User: The target is a DUF2508 family protein from Spirosoma.

Target sequence: MRQPSYLSREQIAALSIDELGVEYEKAKRHFDTLLSYVETNNALKVPLQAQINAARIQYVLLRSREYSPVYFRHLKLAA

Starting nanobody, numbered sequentially: EVQLVESGGGLVQAGGSLRLSCVASGIIIRMDKMAWYRQPPGNERDWVATISDTKINYADSVKGRFTVSRDNAKNTLYLQMNSLEPEDTATYYCWDMYLDIWGQGTLVTVSS

Co-folded model of the target and the binder:
């Protein structure tokens, strides 16, 4: 599976409730899929680190907006 | 910031039991996807188990003997280890897979 196009913080902030649910589930599935490759062998993370980091950022932003709007507005992400 | 601290390790005879704890502190989204790993002396870290919201997976070598559980009220992950064997001797680590954070580990020694 190829990486999906990622949404900016501004795009995520603008999602409707229905769109947010859809995007959250997509981001969670993608993040979990990438993590499944390294779940039983952490050393395999090295070549996948950039992809995992990008998926993590997407998931965290969407989850924070859905469950913690105050946290979402103040969330700082590592580059 | 988030920290993970393992505890509960010690010396136990083969056939014995031990329960490990992994306590999370700091700002944390949740312990949604966590793993236990172990590092036997002189070896690399080996996967033991993973817990997520939907399922728990175990390495074949520990199935039926080890059980993972989570207490969200205490931000604590547990590893119940039964029927311990000398080959289970290792430093045990918890890993928050979403945050990519590891604890410092707790040593388990299983004597024959």
């Amino acid at each position: 599976m190829r990486q999906p196009s990622y949404l900016s913080r501004e795009q995520i902030a603008a999602l409707s409730i229905d769109e947010l649910g859809v995007e959250y589930e997509k981001a969670k599935r993608h993040f979990d899929t990438l993590l499944s490759y390294v779940e039983t062998n952490n050393a395999l993370k090295v070549p996948l680190q950039a992809q995992i980091n990008a998926a993590r950022i997407q998931y965290v932003l969407l989850r924070s907006r859905e469950y913690s709007p105050v946290y979402f507005r103040h969330l700082k992400l590592a580059a | 910031e988030v920290q993970l601290v393992e505890s509960g390790g010690g010396l136990v005879q083969a056939g014995g039991s031990l329960r490990l704890s992994c306590v999370a502190s700091g700002i944390i989204i949740r312990m949604d996807k966590m793993a236990w790993y172990r590092q036997p002396p002189g070896n690399e870290r080996d996967w033991v188990a993973t817990i997520s919201d939907t399922k728990i997976n175990y390495a074949d070598s520990v199935k039926g003997r080890f059980t993972v559980s989570r207490d969200n009220a205490k931000n604590t992950l547990y590893l119940q280890m039964n029927s311990l064997e000398p080959e289970d001797t290792a430093t045990y680590y918890c890993w928050d897979m979403y945050l990519d954070i590891w604890g410092q580990g707790t040593l388990v020694t299983v004597s024959s």

Model: All structures and binding outcomes here are computed predictions rather than laboratory measurements.

User: Does mutating the binder's Lys33 to Arg and Tyr98 to Ala help or harm binding?

Model: It harms predicted binding greatly. Lys33 in CDR1 rests against target Leu35. Tyr98 in CDR3 packs against target Phe31, Leu35 and Tyr59 and hydrogen-bonds to target Asp32. The variant has no reliable pose, plausibly because alanine cannot fill the ring's space.

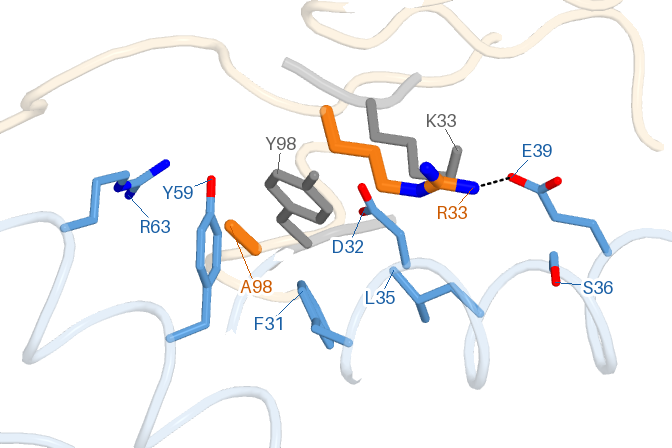
Tyr98 to Ala and Lys33 to Arg near target Phe31, Leu35 and Tyr59, with old side chains gray, new ones orange and target residues blue. Only one of the repeated predictions is pictured each time, with dashes for its possible hydrogen bonds; the text goes by what most predictions agree on, which may be fewer bonds.

User: Imagine the binder with Ile27 to Leu, Tyr98 to Asp and Asp100 to Asn. How does affinity compare?

Model: It is predicted to be far lower, with no dependable pose. Originally, Ile27 touches target Tyr71 and Asp100 forms a salt bridge with target Lys45. Neutralizing that charge could hurt, as could putting an acid into Tyr98's largely hydrophobic site.

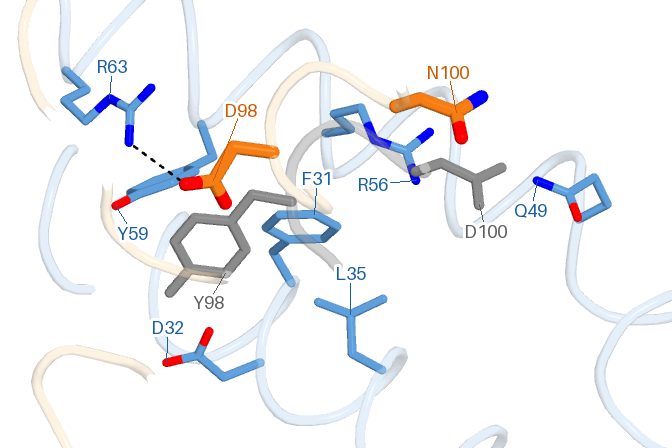
Tyr98 to Asp and Asp100 to Asn near target Phe31, Leu35 and Arg56.

User: Do Arg30 to Val and Tyr98 to Met push affinity up or down?

Model: Sharply down, in the prediction. Arg30 in CDR1 lies against target Arg63, and valine is much shorter. Methionine is hydrophobic but lacks tyrosine's ring and hydroxyl. With no convincing pose, either could be responsible.

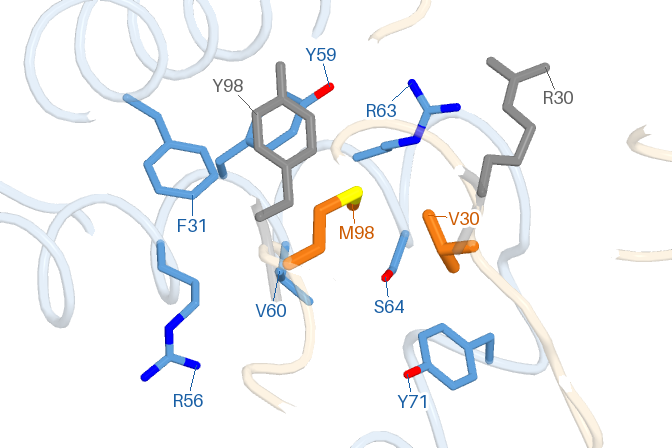
Tyr98 to Met and Arg30 to Val near target Phe31, Tyr59 and Arg63.

User: Do Ile28 to Arg, Met31 to Leu and Ser52 to Val help or harm?

Model: They harm modelled binding severely, and the pose becomes uncertain. None of the original residues, in CDR1 and CDR2, consistently touches the target, so contacts don't explain this.

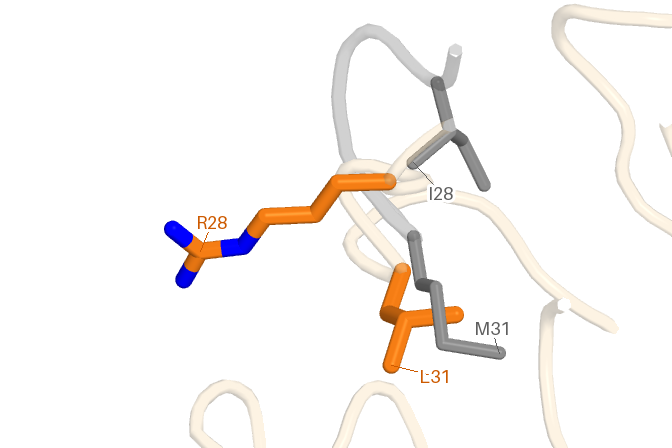
Ile28 to Arg and Met31 to Leu, overlaid on the earlier pose.

User: Suppose the binder carries Arg30 to Glu, Asp32 to Leu and Lys33 to Arg. How does it compare?

Model: Predicted affinity is roughly unchanged, so the starting design remains the current lead. Glu30 forms a salt bridge with target Arg63, and Arg33 pairs with target Asp32 and Glu39 while still touching Leu35. Binder position 32 only grazes target Tyr59, before and after. The lost contact between binder Ile27 and target Tyr71 may offset some benefit.

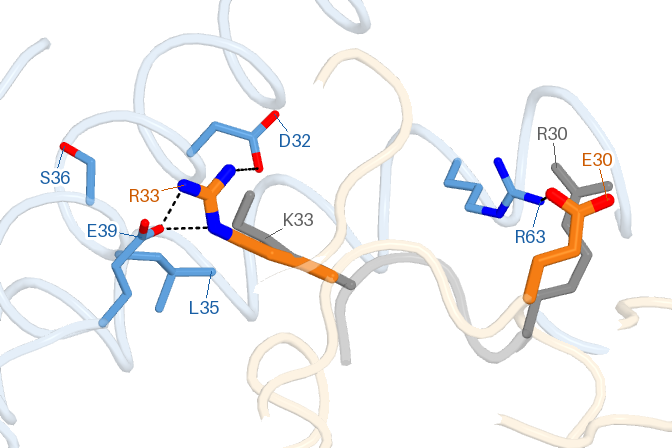
Lys33 to Arg and Arg30 to Glu near target Asp32, Glu39 and Arg63.

User: Which way do Ile29 to Val and Asp100 to His move affinity?

Model: Far down, as computed, with no trustworthy pose. Ile29 has no lasting target contact, whereas histidine cannot supply Asp100's negative charge opposite target Lys45. That is the likelier cause, though it isn't isolated.

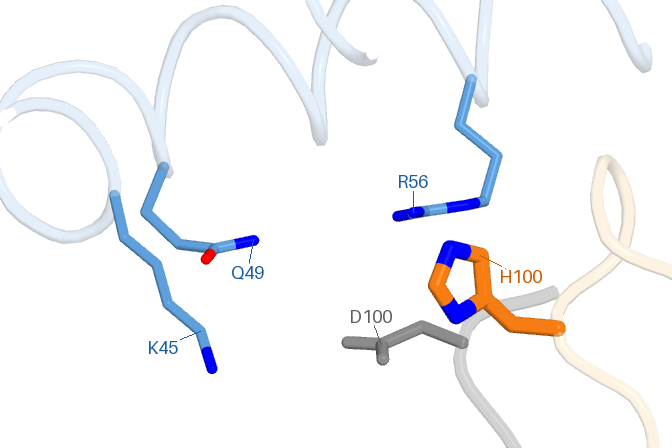
Asp100 to His near target Lys45, Gln49 and Arg56.

User: Do Arg30 to Glu and Lys33 to Arg alone help or harm?

Model: They help predicted binding, and this becomes the current lead. Arg33 keeps lysine's contact with target Leu35 and adds salt bridges to target Asp32 and Glu39, which suit its broad, positive tip. Glu30 only brushes target Arg63 but may relieve charge repulsion. The earlier design with this pair differs only by Leu32, suggesting that aspartate serves the binder better there.

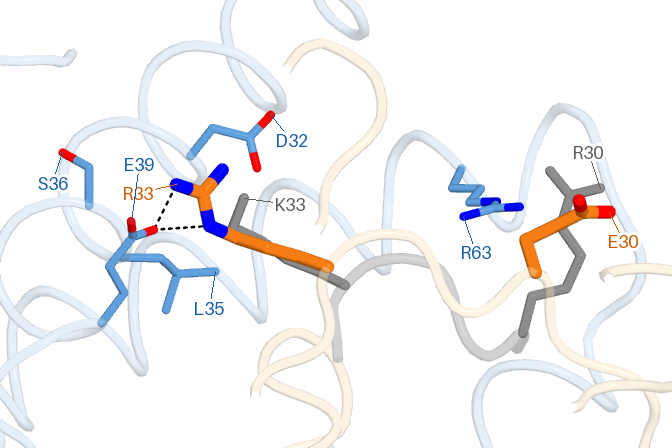
Lys33 to Arg and Arg30 to Glu beside target Leu35, Glu39 and Arg63.

User: Picture the current lead with Asp53 to Glu and Leu99 to His. How does affinity compare?

Model: It is expected to be much lower. In CDR2, Asp53 pairs with target Lys28, while the longer Glu53 reaches target Tyr24, Tyr59 and Arg63 instead. Leu99 packs against target His74 and Leu75, but the more polar His99 merely skims target Arg56 and Tyr71. The binder shifts, pulling Arg33 off target Leu35 and Glu39, which may outweigh the new bonds.

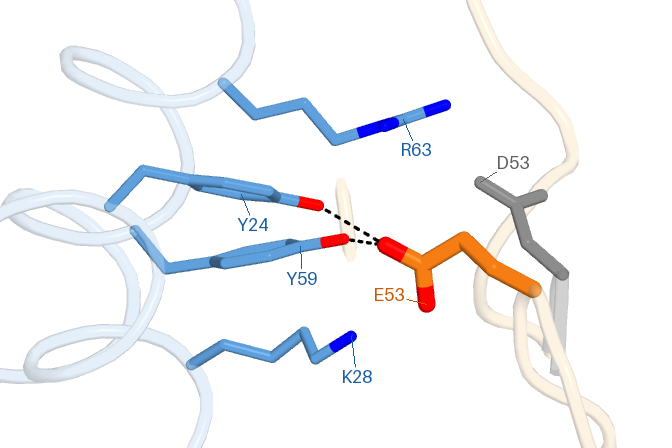
Asp53 to Glu near target Tyr24, Lys28, Tyr59 and Arg63, with the old binder overlaid on the new pose.

User: Do Asp53 to Trp, Asn57 to Tyr and Trp95 to Ser send affinity up or down?

Model: Steeply down, by prediction, with no credible pose. Trp53 cannot form a salt bridge with target Lys28, and Ser95 lacks the bulk that Trp95 rests against target Asn42 and Lys45. Asn57 hardly reaches target Glu39 to begin with. Any of these mutations may contribute.

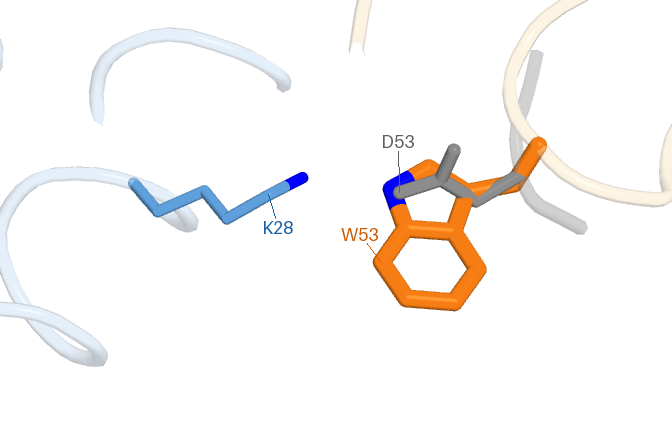
Asp53 to Trp near target Lys28, overlaid on the earlier pose.

User: Does Ile28 to Arg by itself help or harm?

Model: It helps in the model and joins the current lead. Neither side chain steadily contacts the target, so the effect seems indirect. The binder repositions: its Met31 now packs against target Arg63 and Tyr67, and its Asp32 hydrogen-bonds to target Tyr71. Framework Tyr37 gives up its hydrogen bonds to the target backbone at Glu39, Asn41 and Asn42.

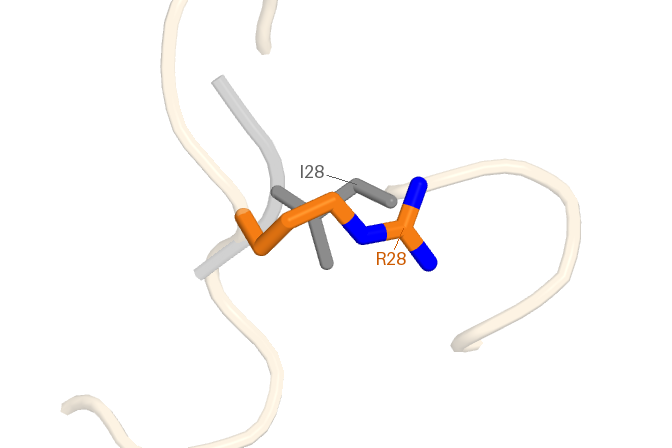
Ile28 to Arg, with no target residue close enough to show.

User: Imagine changing only Ser52 to Val. How does that compare?

Model: Predicted affinity is far lower. Neither residue makes steady target contact, but the pose shifts. Binder Tyr37 regains its bonds to the target backbone, while Met31 leaves target Arg63 and Tyr67 and Val2 leaves target His74. Those packing contacts appear to matter more.

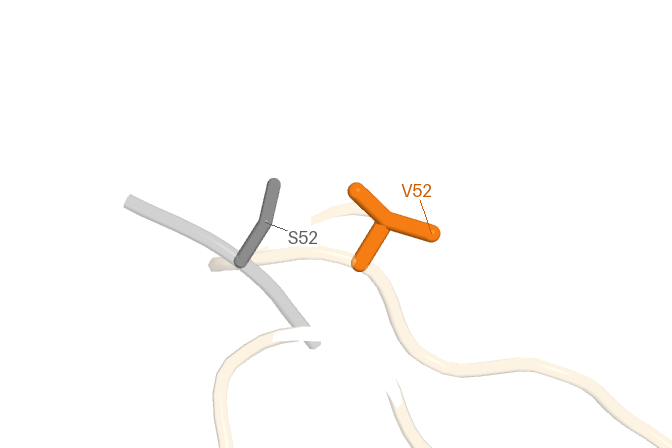
Ser52 to Val, with no target residue within drawing range.

User: Does Thr54 to Arg push affinity up or down?

Model: Neither, the prediction suggests, so the current lead stays. This CDR2 position has no stable target contact either way. Binder Asp53 comes near the like-charged target Asp32, without an evident net cost.

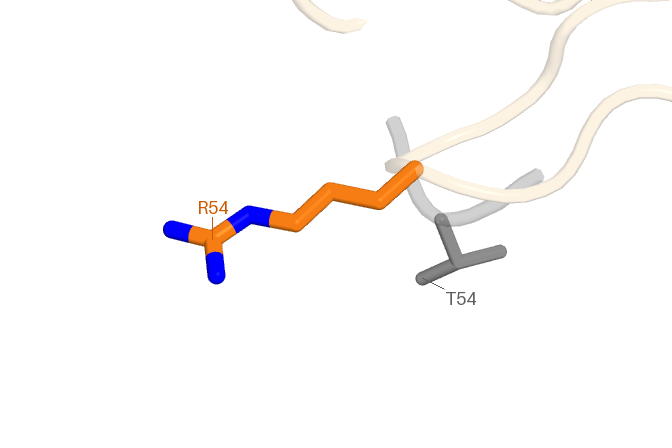
Thr54 to Arg, with no target residue near enough to draw.

User: Do Tyr98 to Val and Asp100 to Ile help or harm?

Model: They harm computed binding badly, leaving no reliable pose. Valine probably cannot span Tyr98's site among target Phe31, Leu35 and Tyr59. Asp100 now lies against target Arg56, where isoleucine would remove a complementary charge.

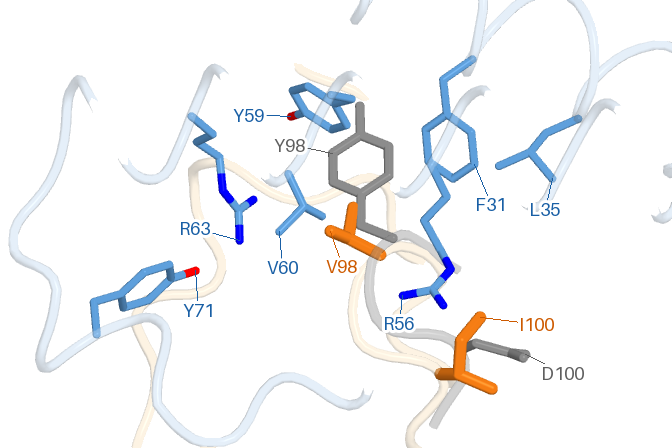
Tyr98 to Val and Asp100 to Ile near target Phe31, Arg56 and Tyr59.

User: Consider Gly26 to His, Arg33 to Glu and Tyr98 to Met. How does affinity compare?

Model: It is modelled as far lower, with an unresolved pose. Gly26 in CDR1 makes a backbone hydrogen bond to target His74, which a side chain might disturb. Glu33 would face target Asp32 and Glu39, likely turning attraction into repulsion, and Met98 again lacks the ring.

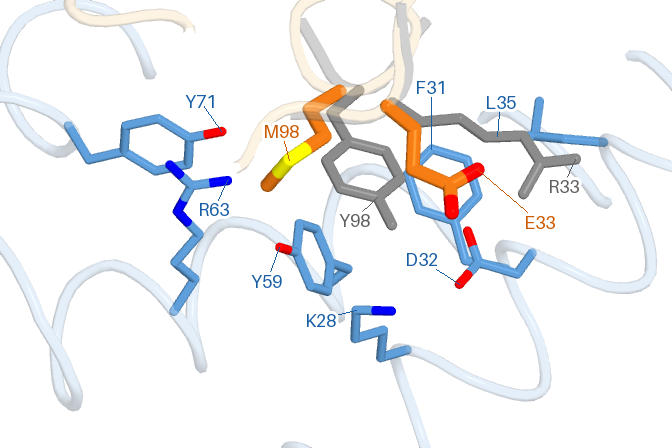
Tyr98 to Met and Arg33 to Glu near target Asp32, Leu35 and Tyr59, overlaid on the earlier pose.

User: Do Gly26 to Arg and Tyr98 to Phe move affinity up or down?

Model: Far down, in the prediction. Phe98 keeps the ring's packing but, without a hydroxyl, loses the hydrogen bond to target Asp32. Arg26 bonds to target Tyr71 instead of His74, and the shifted binder loses Met31's contacts with target Arg63 and Tyr67. Either mutation could drive the drop.

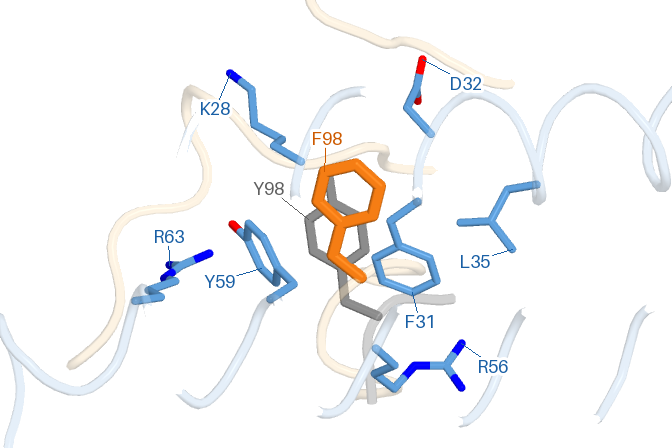
Tyr98 to Phe among target Phe31, Asp32, Leu35 and Tyr59.

User: Do Met31 to Leu, Ser52 to Val and Ile101 to His help or harm?

Model: They help predicted binding and are carried forward. Leu31 keeps methionine's packing against target Arg63 and Tyr67 and adds a backbone hydrogen bond to Arg63. Previously without steady contacts, position 52 now grazes target Lys28 and Asp32, and position 101 grazes target His74 and Lys76. Binder Tyr98 gains a hydrogen bond to target Lys28. No single mutation earns the credit, and since Val52 alone scores poorly, its effect seems to depend on context.

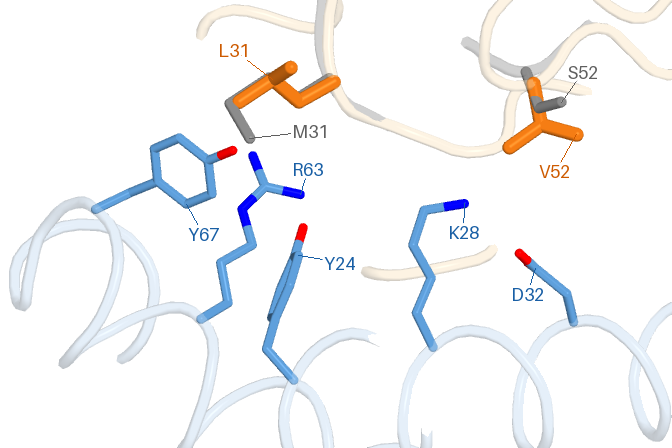
Met31 to Leu and Ser52 to Val near target Lys28, Asp32, Arg63 and Tyr67.

User: Which design is best overall?

Model: That last one, predicted to bind far better than the start, with a confidently modelled interface. It carries Ile28 to Arg, Arg30 to Glu, Met31 to Leu, Lys33 to Arg, Ser52 to Val and Ile101 to His.

Final sequence: EVQLVESGGGLVQAGGSLRLSCVASGIRIELDRMAWYRQPPGNERDWVATIVDTKINYADSVKGRFTVSRDNAKNTLYLQMNSLEPEDTATYYCWDMYLDHWGQGTLVTVSS

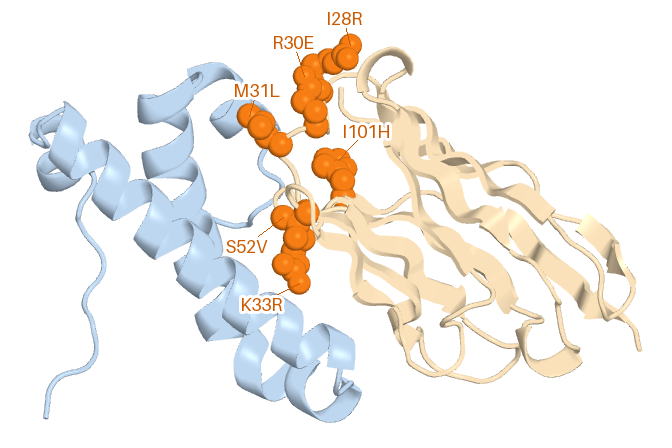
The final complex, with the target pale blue, the binder pale orange and mutated side chains as orange spheres.

User: What does this target want from a binder?

Model: The predictions favor tyrosine at binder position 98, its ring against target Phe31, Leu35 and Tyr59 and its hydroxyl available to target Asp32. Every design replacing it fares much worse, though always alongside other mutations. They also favor arginine at 33 for target Asp32 and Glu39, and a hydrophobic residue at 31 against target Arg63 and Tyr67.

Around these, the preferred binder has aspartates at 32, 53 and 100, facing target Arg63, Lys28 and Arg56 respectively, with Gly26 and Leu99 beside target His74. The predictions argue against an acid at 33, losing the charge at 53 or 100, and assuming that positions without contacts, such as 28 and 52, can change without moving the whole binder.